Client: The target is an HMA domain-containing protein from the Microgenomates group, and the binder is a nanobody. How does the starting design sit?

Target sequence: MITKQIFKIEGMHCTSCSLLIEGDLEDLNGVLNAQANYVRSECLVEFDDEQLNTEVIIGTVAQIGYKLQPLT

Starting nanobody: QVQLQESGGGLVQAGGSLRLSCAASGTTDSKAIWGWYRQAPGKQREWVAGIFHRGFILYADFVKGRFTISRDNAKNTVFLQMNSLKPEDTAVYYCNRIDIYRRPGGNPWGKGTQVTVSS

Co-folded model of the target and the binder:
């Protein structure tokens, strides 16, 4: 099932940060789309919840230095 | 097609240790995200630990230093060393491997290995 999840991003202080987050997430097998919004400090991720989960999404972004917290 | 095989489960007394292994076959690419999950009867599958493609490691809070995840990229294998086991750790343990690039066929789950901890 395709799930849309919004995350709050902690530690994002530049617009280039959003591109790095989007790129690393969109590389993952099972992520359809990732949109990081610098102004809102939010990331919307569309993913197949049969292929991966929010723990993998959070950890992927954590390994490059940003903290994601689910909002909804 | 990538397939995963878990091993190392069994019956142990509380306070004991087990080492789980999970090997991937059907791929030569060593770059992936590995996860260990567990499912007790009547409960939802829950995440235990993950080792990410750049080497970052995360554990669920309930692990509290008792488990250690590691990998051998040359053998395409992930391990879970479980120490100080408690009856609450009784579950079927599954591994999962997520590719860091899109490909057909999805991300495989293993068949699981039973861990039973007696009091």
């Amino acid at each position: 099932m395709i799930t849309k999840q919004i995350f709050k991003i902690e530690g994002m202080h530049c617009t280039s940060c959003s591109l790095l987050i989007e790129g690393d997430l969109e590389d993952l097998n099972g992520v359809l789309n990732a949109q990081a919004n610098y102004v809102r400090s939010e990331c919307l991720v569309e993913f197949d919840d049969e292929q991966l989960n929010t723990e993998v999404i959070i950890g992927t972004v954590a390994q490059i230095g940003y903290k994601l917290q689910p909002l909804t | 097609q990538v397939q995963l095989q878990e091993s190392g489960g069994g019956l142990v007394q509380a306070g004991g240790s087990l080492r789980l292994s999970c090997a991937a076959s059907g791929t030569t690419d060593s770059k992936a995200i590995w996860g260990w999950y567990r499912q007790a009867p009547g409960k939802q599958r829950e995440w235990v630990a993950g080792i990410f493609h750049r080497g970052f490691i995360l554990y669920a809070d309930f692990v509290k230093g008792r488990f250690t995840i590691s990998r051998d990229n040359a053998k395409n294998t992930v391990f879970l060393q479980m120490n100080s086991l408690k009856p609450e750790d009784t579950a079927v343990y599954y591994c999962n491997r997520i590719d860091i690039y899109r490909r057909p066929g999805g991300n495989p789950w293993g068949k699981g290995t039973q861990v039973t901890v007696s009091s």

Consultant: All structures and outcomes here are a model's predictions, plausible but not measured. Numbering is sequential along each chain, not an antibody scheme.

The nanobody's CDR2 lies against the target helix bearing V56, G59, T60 and Q63, while CDR3 follows the target backbone around E26 to V31. In the framework, Y37 hydrogen-bonds to target N53, and W47 rests on target E55.

Client: What does F52Y/F56Y do to the nanobody? In CDR2, F52 covers target V56, G59 and T60, and F56 touches target A62 and Q63.

Consultant: It is a large predicted loss, with no reliable pose. Each ring gains a hydroxyl, which may be hard to accommodate against the helix.

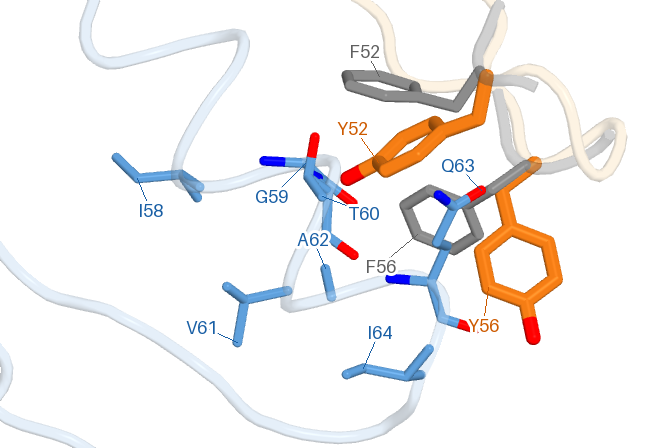
F52Y/F56Y is overlaid on the earlier pose near target G59, T60 and Q63, with old side chains gray, new ones orange and the target blue. In every panel, a dashed line is a polar contact in that particular model; the text goes by what most predictions agree on, which may be fewer bonds.

Client: And H53N, where the CDR2 histidine hydrogen-bonds to target Q63?

Consultant: It is more likely to bind, by the model, and becomes the running best. Asparagine keeps that bond; the smaller amide may fit more comfortably, though the contacts don't explain the gain.

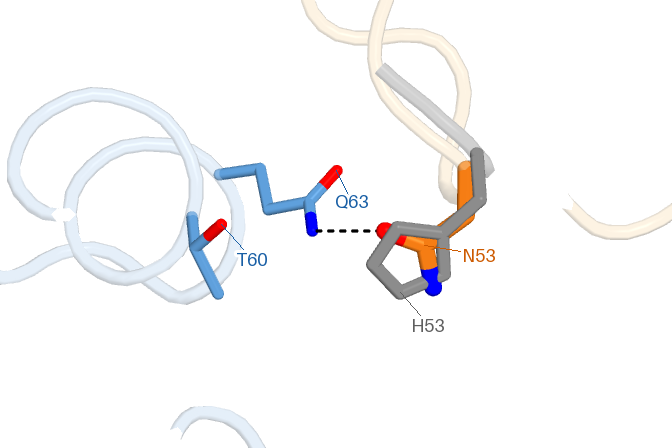
H53N is shown beside target T60 and Q63.

Client: Consider I33L/R54E/D99E/G106R. I33, in CDR1, grazes target L28, V56 and T60. R54 forms a salt bridge with target D24 and touches Q63 and I64. In CDR3, D99 pairs backbones with target N29, and G106 skims N29 and Q51.

Consultant: This is a far poorer predicted binder, and its placement is uncertain. Glutamate facing target D24 could turn attraction into repulsion, but the other mutations may contribute.

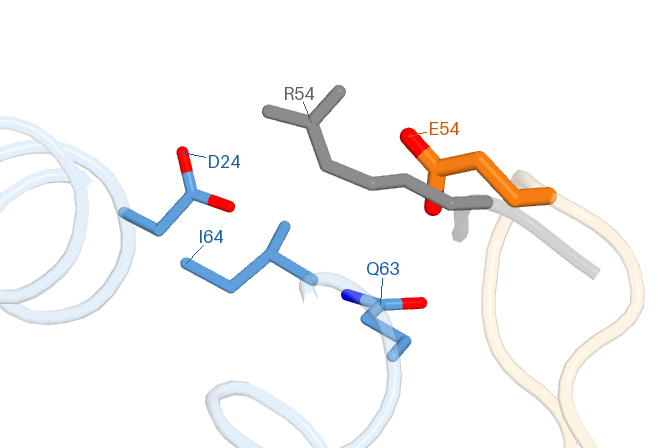
R54E is overlaid on the earlier pose near target D24, Q63 and I64.

Client: What about D99E/R102K? D99 has that backbone bond, and R102 hydrogen-bonds to the backbone of target E26, V31 and L32.

Consultant: A predicted gain makes this the running best, on top of H53N. E99 keeps its bond and now leans on target N29. K102 bonds to the backbone of target E26, L28 and V31, where a compact positive group plausibly suits the carbonyl oxygens. Binder F56 also reaches target G59, and L58 meets target E55. Either mutation could be responsible.

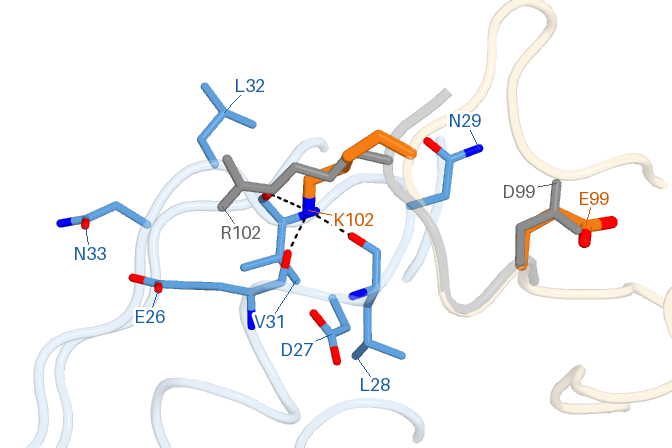
D99E/R102K is shown with target E26, L28, N29 and V31.

Client: How does I33V/E99S/Y101S/K102G fare? I33 touches only lightly, E99 and Y101 pair backbones with target N29 and D27, and K102 holds those carbonyls.

Consultant: By the model, it is much less likely to bind. S99 keeps its backbone bond, but S101 only brushes target D27 and G102 has no lasting contact. Losing the lysine and adding flexibility probably loosens CDR3.

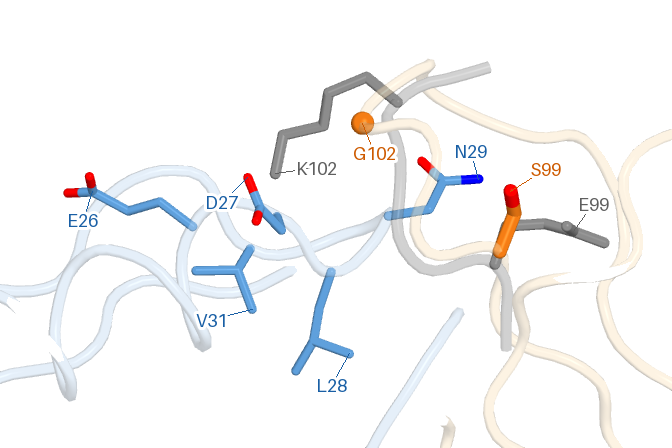
K102G and E99S are shown near target E26, L28, N29 and V31.

Client: Take T28D/I98V/Y101R/R103E. T28, in CDR1, makes no stable contact, I98 rests on target V56, and the backbones of Y101 and R103 bond to target D27 and N29.

Consultant: It is a better predicted binder, and all these mutations join the running best. V98 still meets target V56, both backbone bonds survive, and D28 stays clear. Arginine may complement the acidic patch around target D27, but no new salt bridge appears, so the cause is unclear.

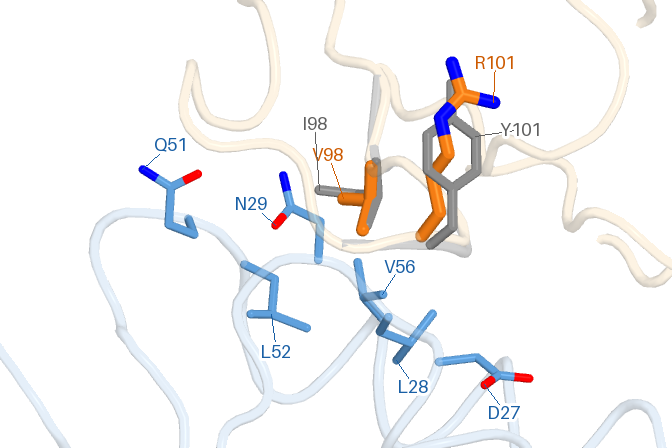
I98V and Y101R are shown near target D27, L52 and V56.

Client: And I33V/V98A/R101Y/G106P? V98 contacts target V56, R101 pairs backbones with target D27, and I33 and G106 make glancing contacts.

Consultant: The predicted loss is large. A98 loses hold of the target, and Y101 merely grazes D27. Alanine is probably too short for this nonpolar spot, and proline may constrain the loop.

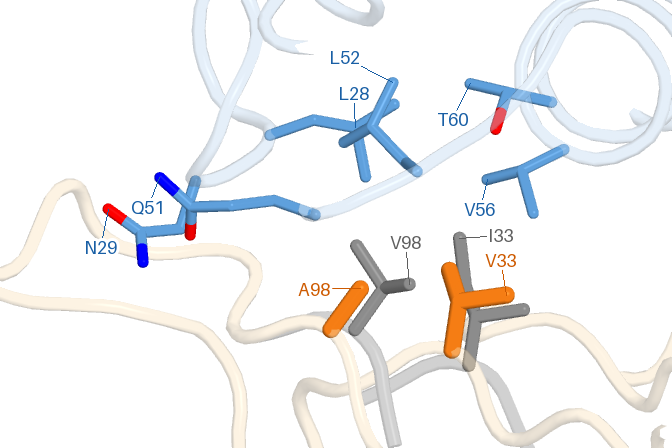
V98A and I33V are shown near target L28, V56 and T60.

Client: What of G55D/F56D/L58F/N107T? G55 skims target Q63, F56 covers target G59, A62 and Q63, L58 touches target E55, and N107, in CDR3, hydrogen-bonds to target N29 and Q51.

Consultant: That gives a much poorer predicted binder. D56 retains only target Q63, F58 takes over G59 and A62, and T107 disengages. The lost hydrogen bonds could matter, as could adding acids against an already acidic target.

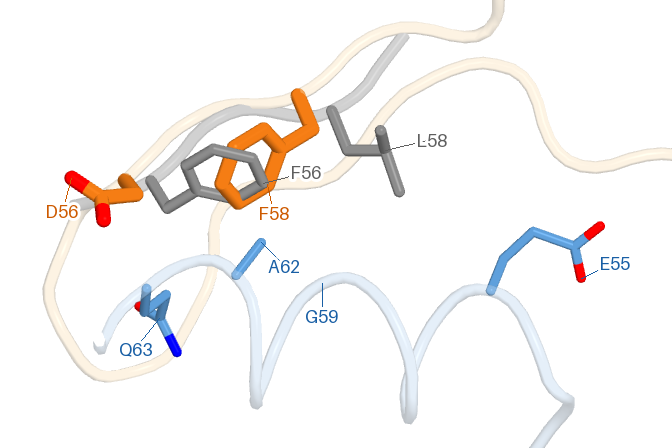
F56D and L58F are shown with target E55, G59, A62 and Q63.

Client: Suppose we make F52Q/R101K, changing the ring over target V56, G59 and T60 and the residue paired with target D27.

Consultant: The variant is far less likely to bind, by the model. K101 preserves the backbone bond. Q52 hydrogen-bonds to target T60 but leaves V56, suggesting that a polar bond cannot replace nonpolar coverage, though the mutations aren't separated.

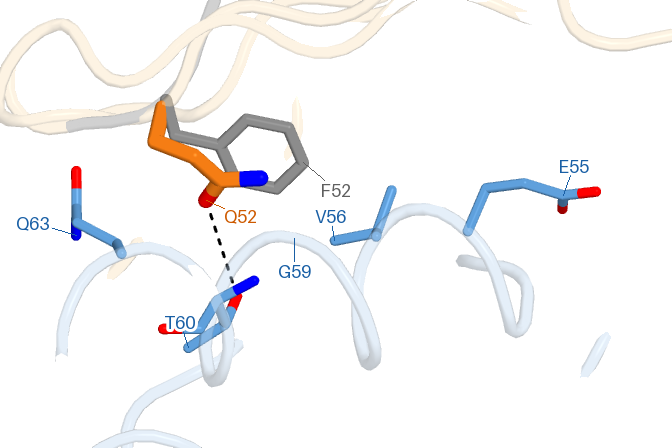
F52Q is shown against target V56, G59, T60 and Q63.

Client: How about F52I/I100Y? That changes the same ring, plus a CDR3 residue that brushes target D27 and L28.

Consultant: It brings a heavy predicted loss. I52 touches target G59 and Q63 instead of V56 and T60, Y100 settles on target L28, and binder R54 loses its salt bridge. A flat ring may fit over glycine better than a branched chain, or the tyrosine may shift the pose.

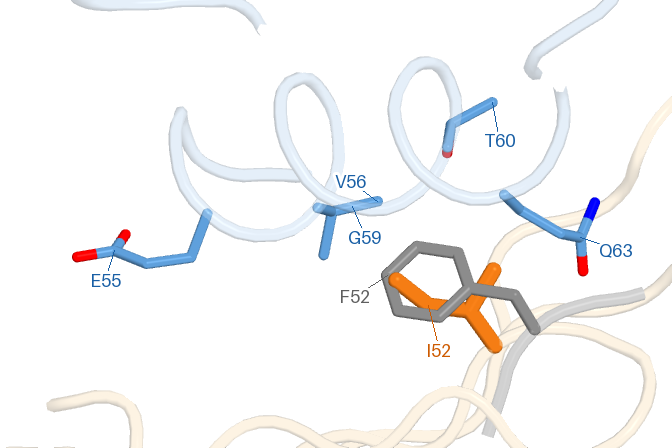
F52I is shown against target V56, G59, T60 and Q63.

Client: And F56Q/L58Q, where F56 spans target G59, A62 and Q63, and L58 meets target E55?

Consultant: This is a poorer predicted binder. Q56 keeps only target Q63, and Q58 hardly engages. Flexible amides probably cover the helix less well than nonpolar side chains.

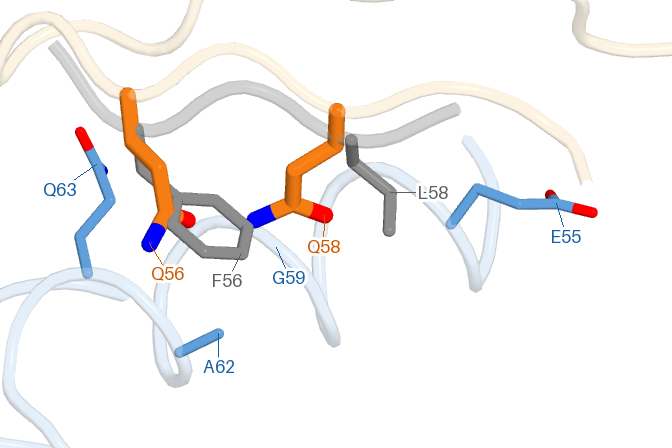
F56Q/L58Q is shown with target E55, G59, A62 and Q63.

Client: What does I33M do? The isoleucine lightly touches target L28, V56 and T60.

Consultant: By the model, it makes the nanobody much less likely to bind. M33 presses on target L28, while binder F56 loses target G59 and L58 loses target E55. The longer side chain may nudge CDR2 out of place.

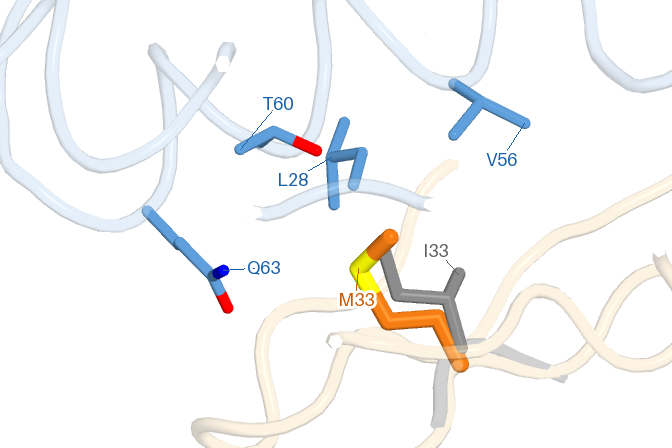
I33M is shown near target L28, V56 and T60.

Client: What happens with V98I/R101Y? V98 sits on target V56, and R101 pairs backbones with target D27.

Consultant: Restoring these starting residues is a predicted loss. I98 adds contact with target L52, but Y101 lacks the backbone bond it made originally. This suggests that V98, R101 or both contributed to the earlier gain.

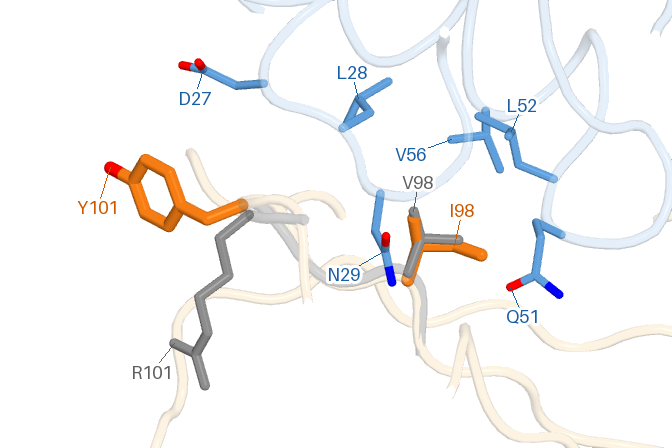
V98I/R101Y is shown near target D27, N29, L52 and V56.

Client: And R54S? The arginine forms the salt bridge with target D24 and touches Q63 and I64.

Consultant: The result is less likely to bind, by the model. Serine hydrogen-bonds to target Q63, but the salt bridge goes, as does binder N53's bond to Q63. Arginine's reach and charge probably steady CDR2.

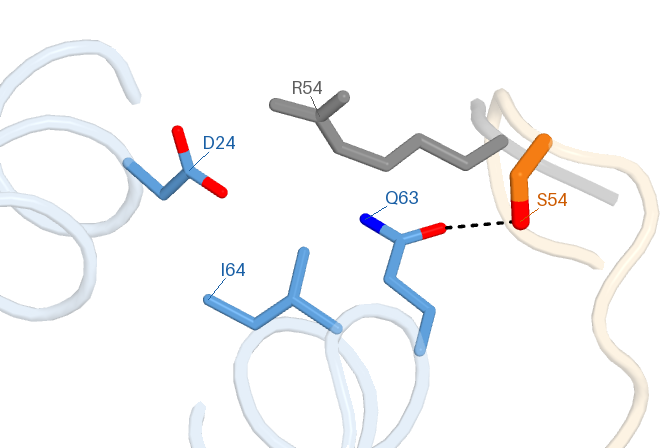
R54S is shown with target D24, Q63 and I64.

Client: Consider F52Y/V98A/K102R/N107E. F52 and V98 share target V56, K102 holds the target's backbone carbonyls, and N107 bonds to target N29 and Q51.

Consultant: The predicted loss is severe, and no dependable pose emerges. Disturbing both loops together may be too much, but no single mutation can be blamed.

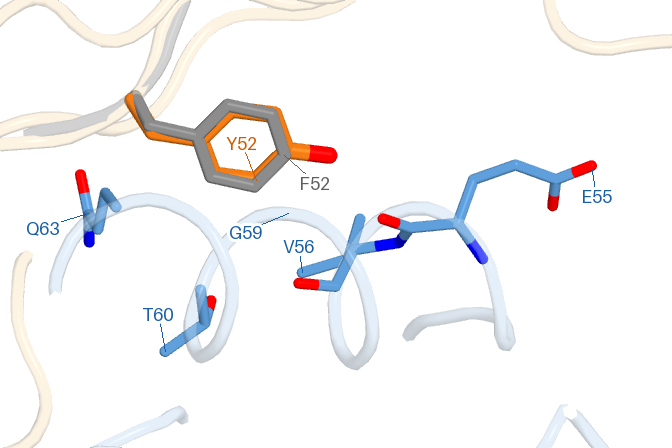
F52Y is overlaid on the earlier pose near target V56, G59 and T60.

Client: What about F52Y/F56N, changing the rings that cover the target helix from V56 to Q63?

Consultant: It is a far poorer predicted binder. Y52 hydrogen-bonds to the backbone of target E55 but leaves T60, and N56 keeps only target Q63. The new bond apparently cannot offset the lost nonpolar coverage.

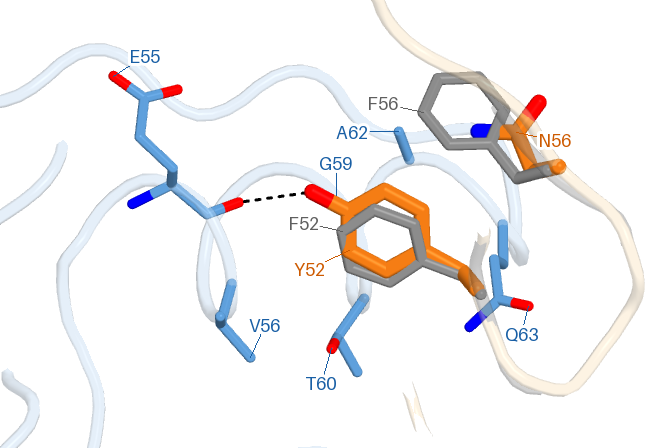
F52Y/F56N is shown with target E55, T60, A62 and Q63.

Client: Which design is best overall?

Consultant: The one carrying T28D/H53N/I98V/D99E/Y101R/R102K/R103E. It is a far better predicted binder than the start, with a confidently modelled interface.

Its sequence is: QVQLQESGGGLVQAGGSLRLSCAASGTDDSKAIWGWYRQAPGKQREWVAGIFNRGFILYADFVKGRFTISRDNAKNTVFLQMNSLKPEDTAVYYCNRVEIRKEPGGNPWGKGTQVTVSS

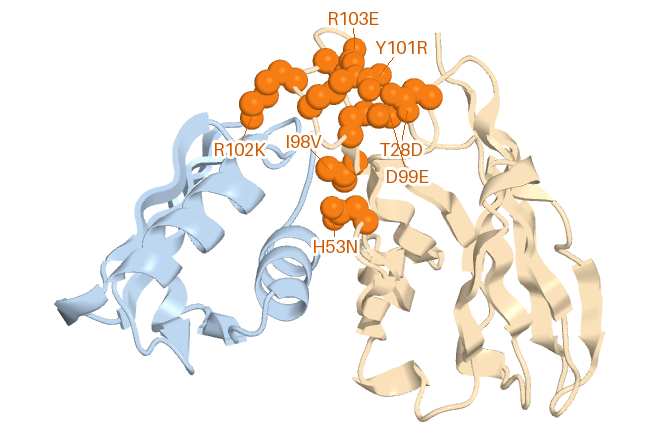
The final complex shows the target in pale blue and the binder in pale orange, with changed side chains as orange spheres.

Client: So what does this target want from a binder?

Consultant: Against the target helix, the predictions favor nonpolar coverage from binder F52, F56, L58 and V98, beside framework Y37 and W47. They favor a small amide at binder 53 for target Q63, and a long, positive R54 for target D24.

Along the target stretch from E26 to V31, they favor backbone bonds from binder E99, R101 and E103, a positive K102 facing the carbonyls, and N107's amide bonding to target N29 and Q51.

They disfavor methionine at binder 33 and serine at 54. Replacing either CDR2 phenylalanine, shrinking 98 to alanine, or removing the side chain at 102 also looks risky, although those mutations only ever come with others.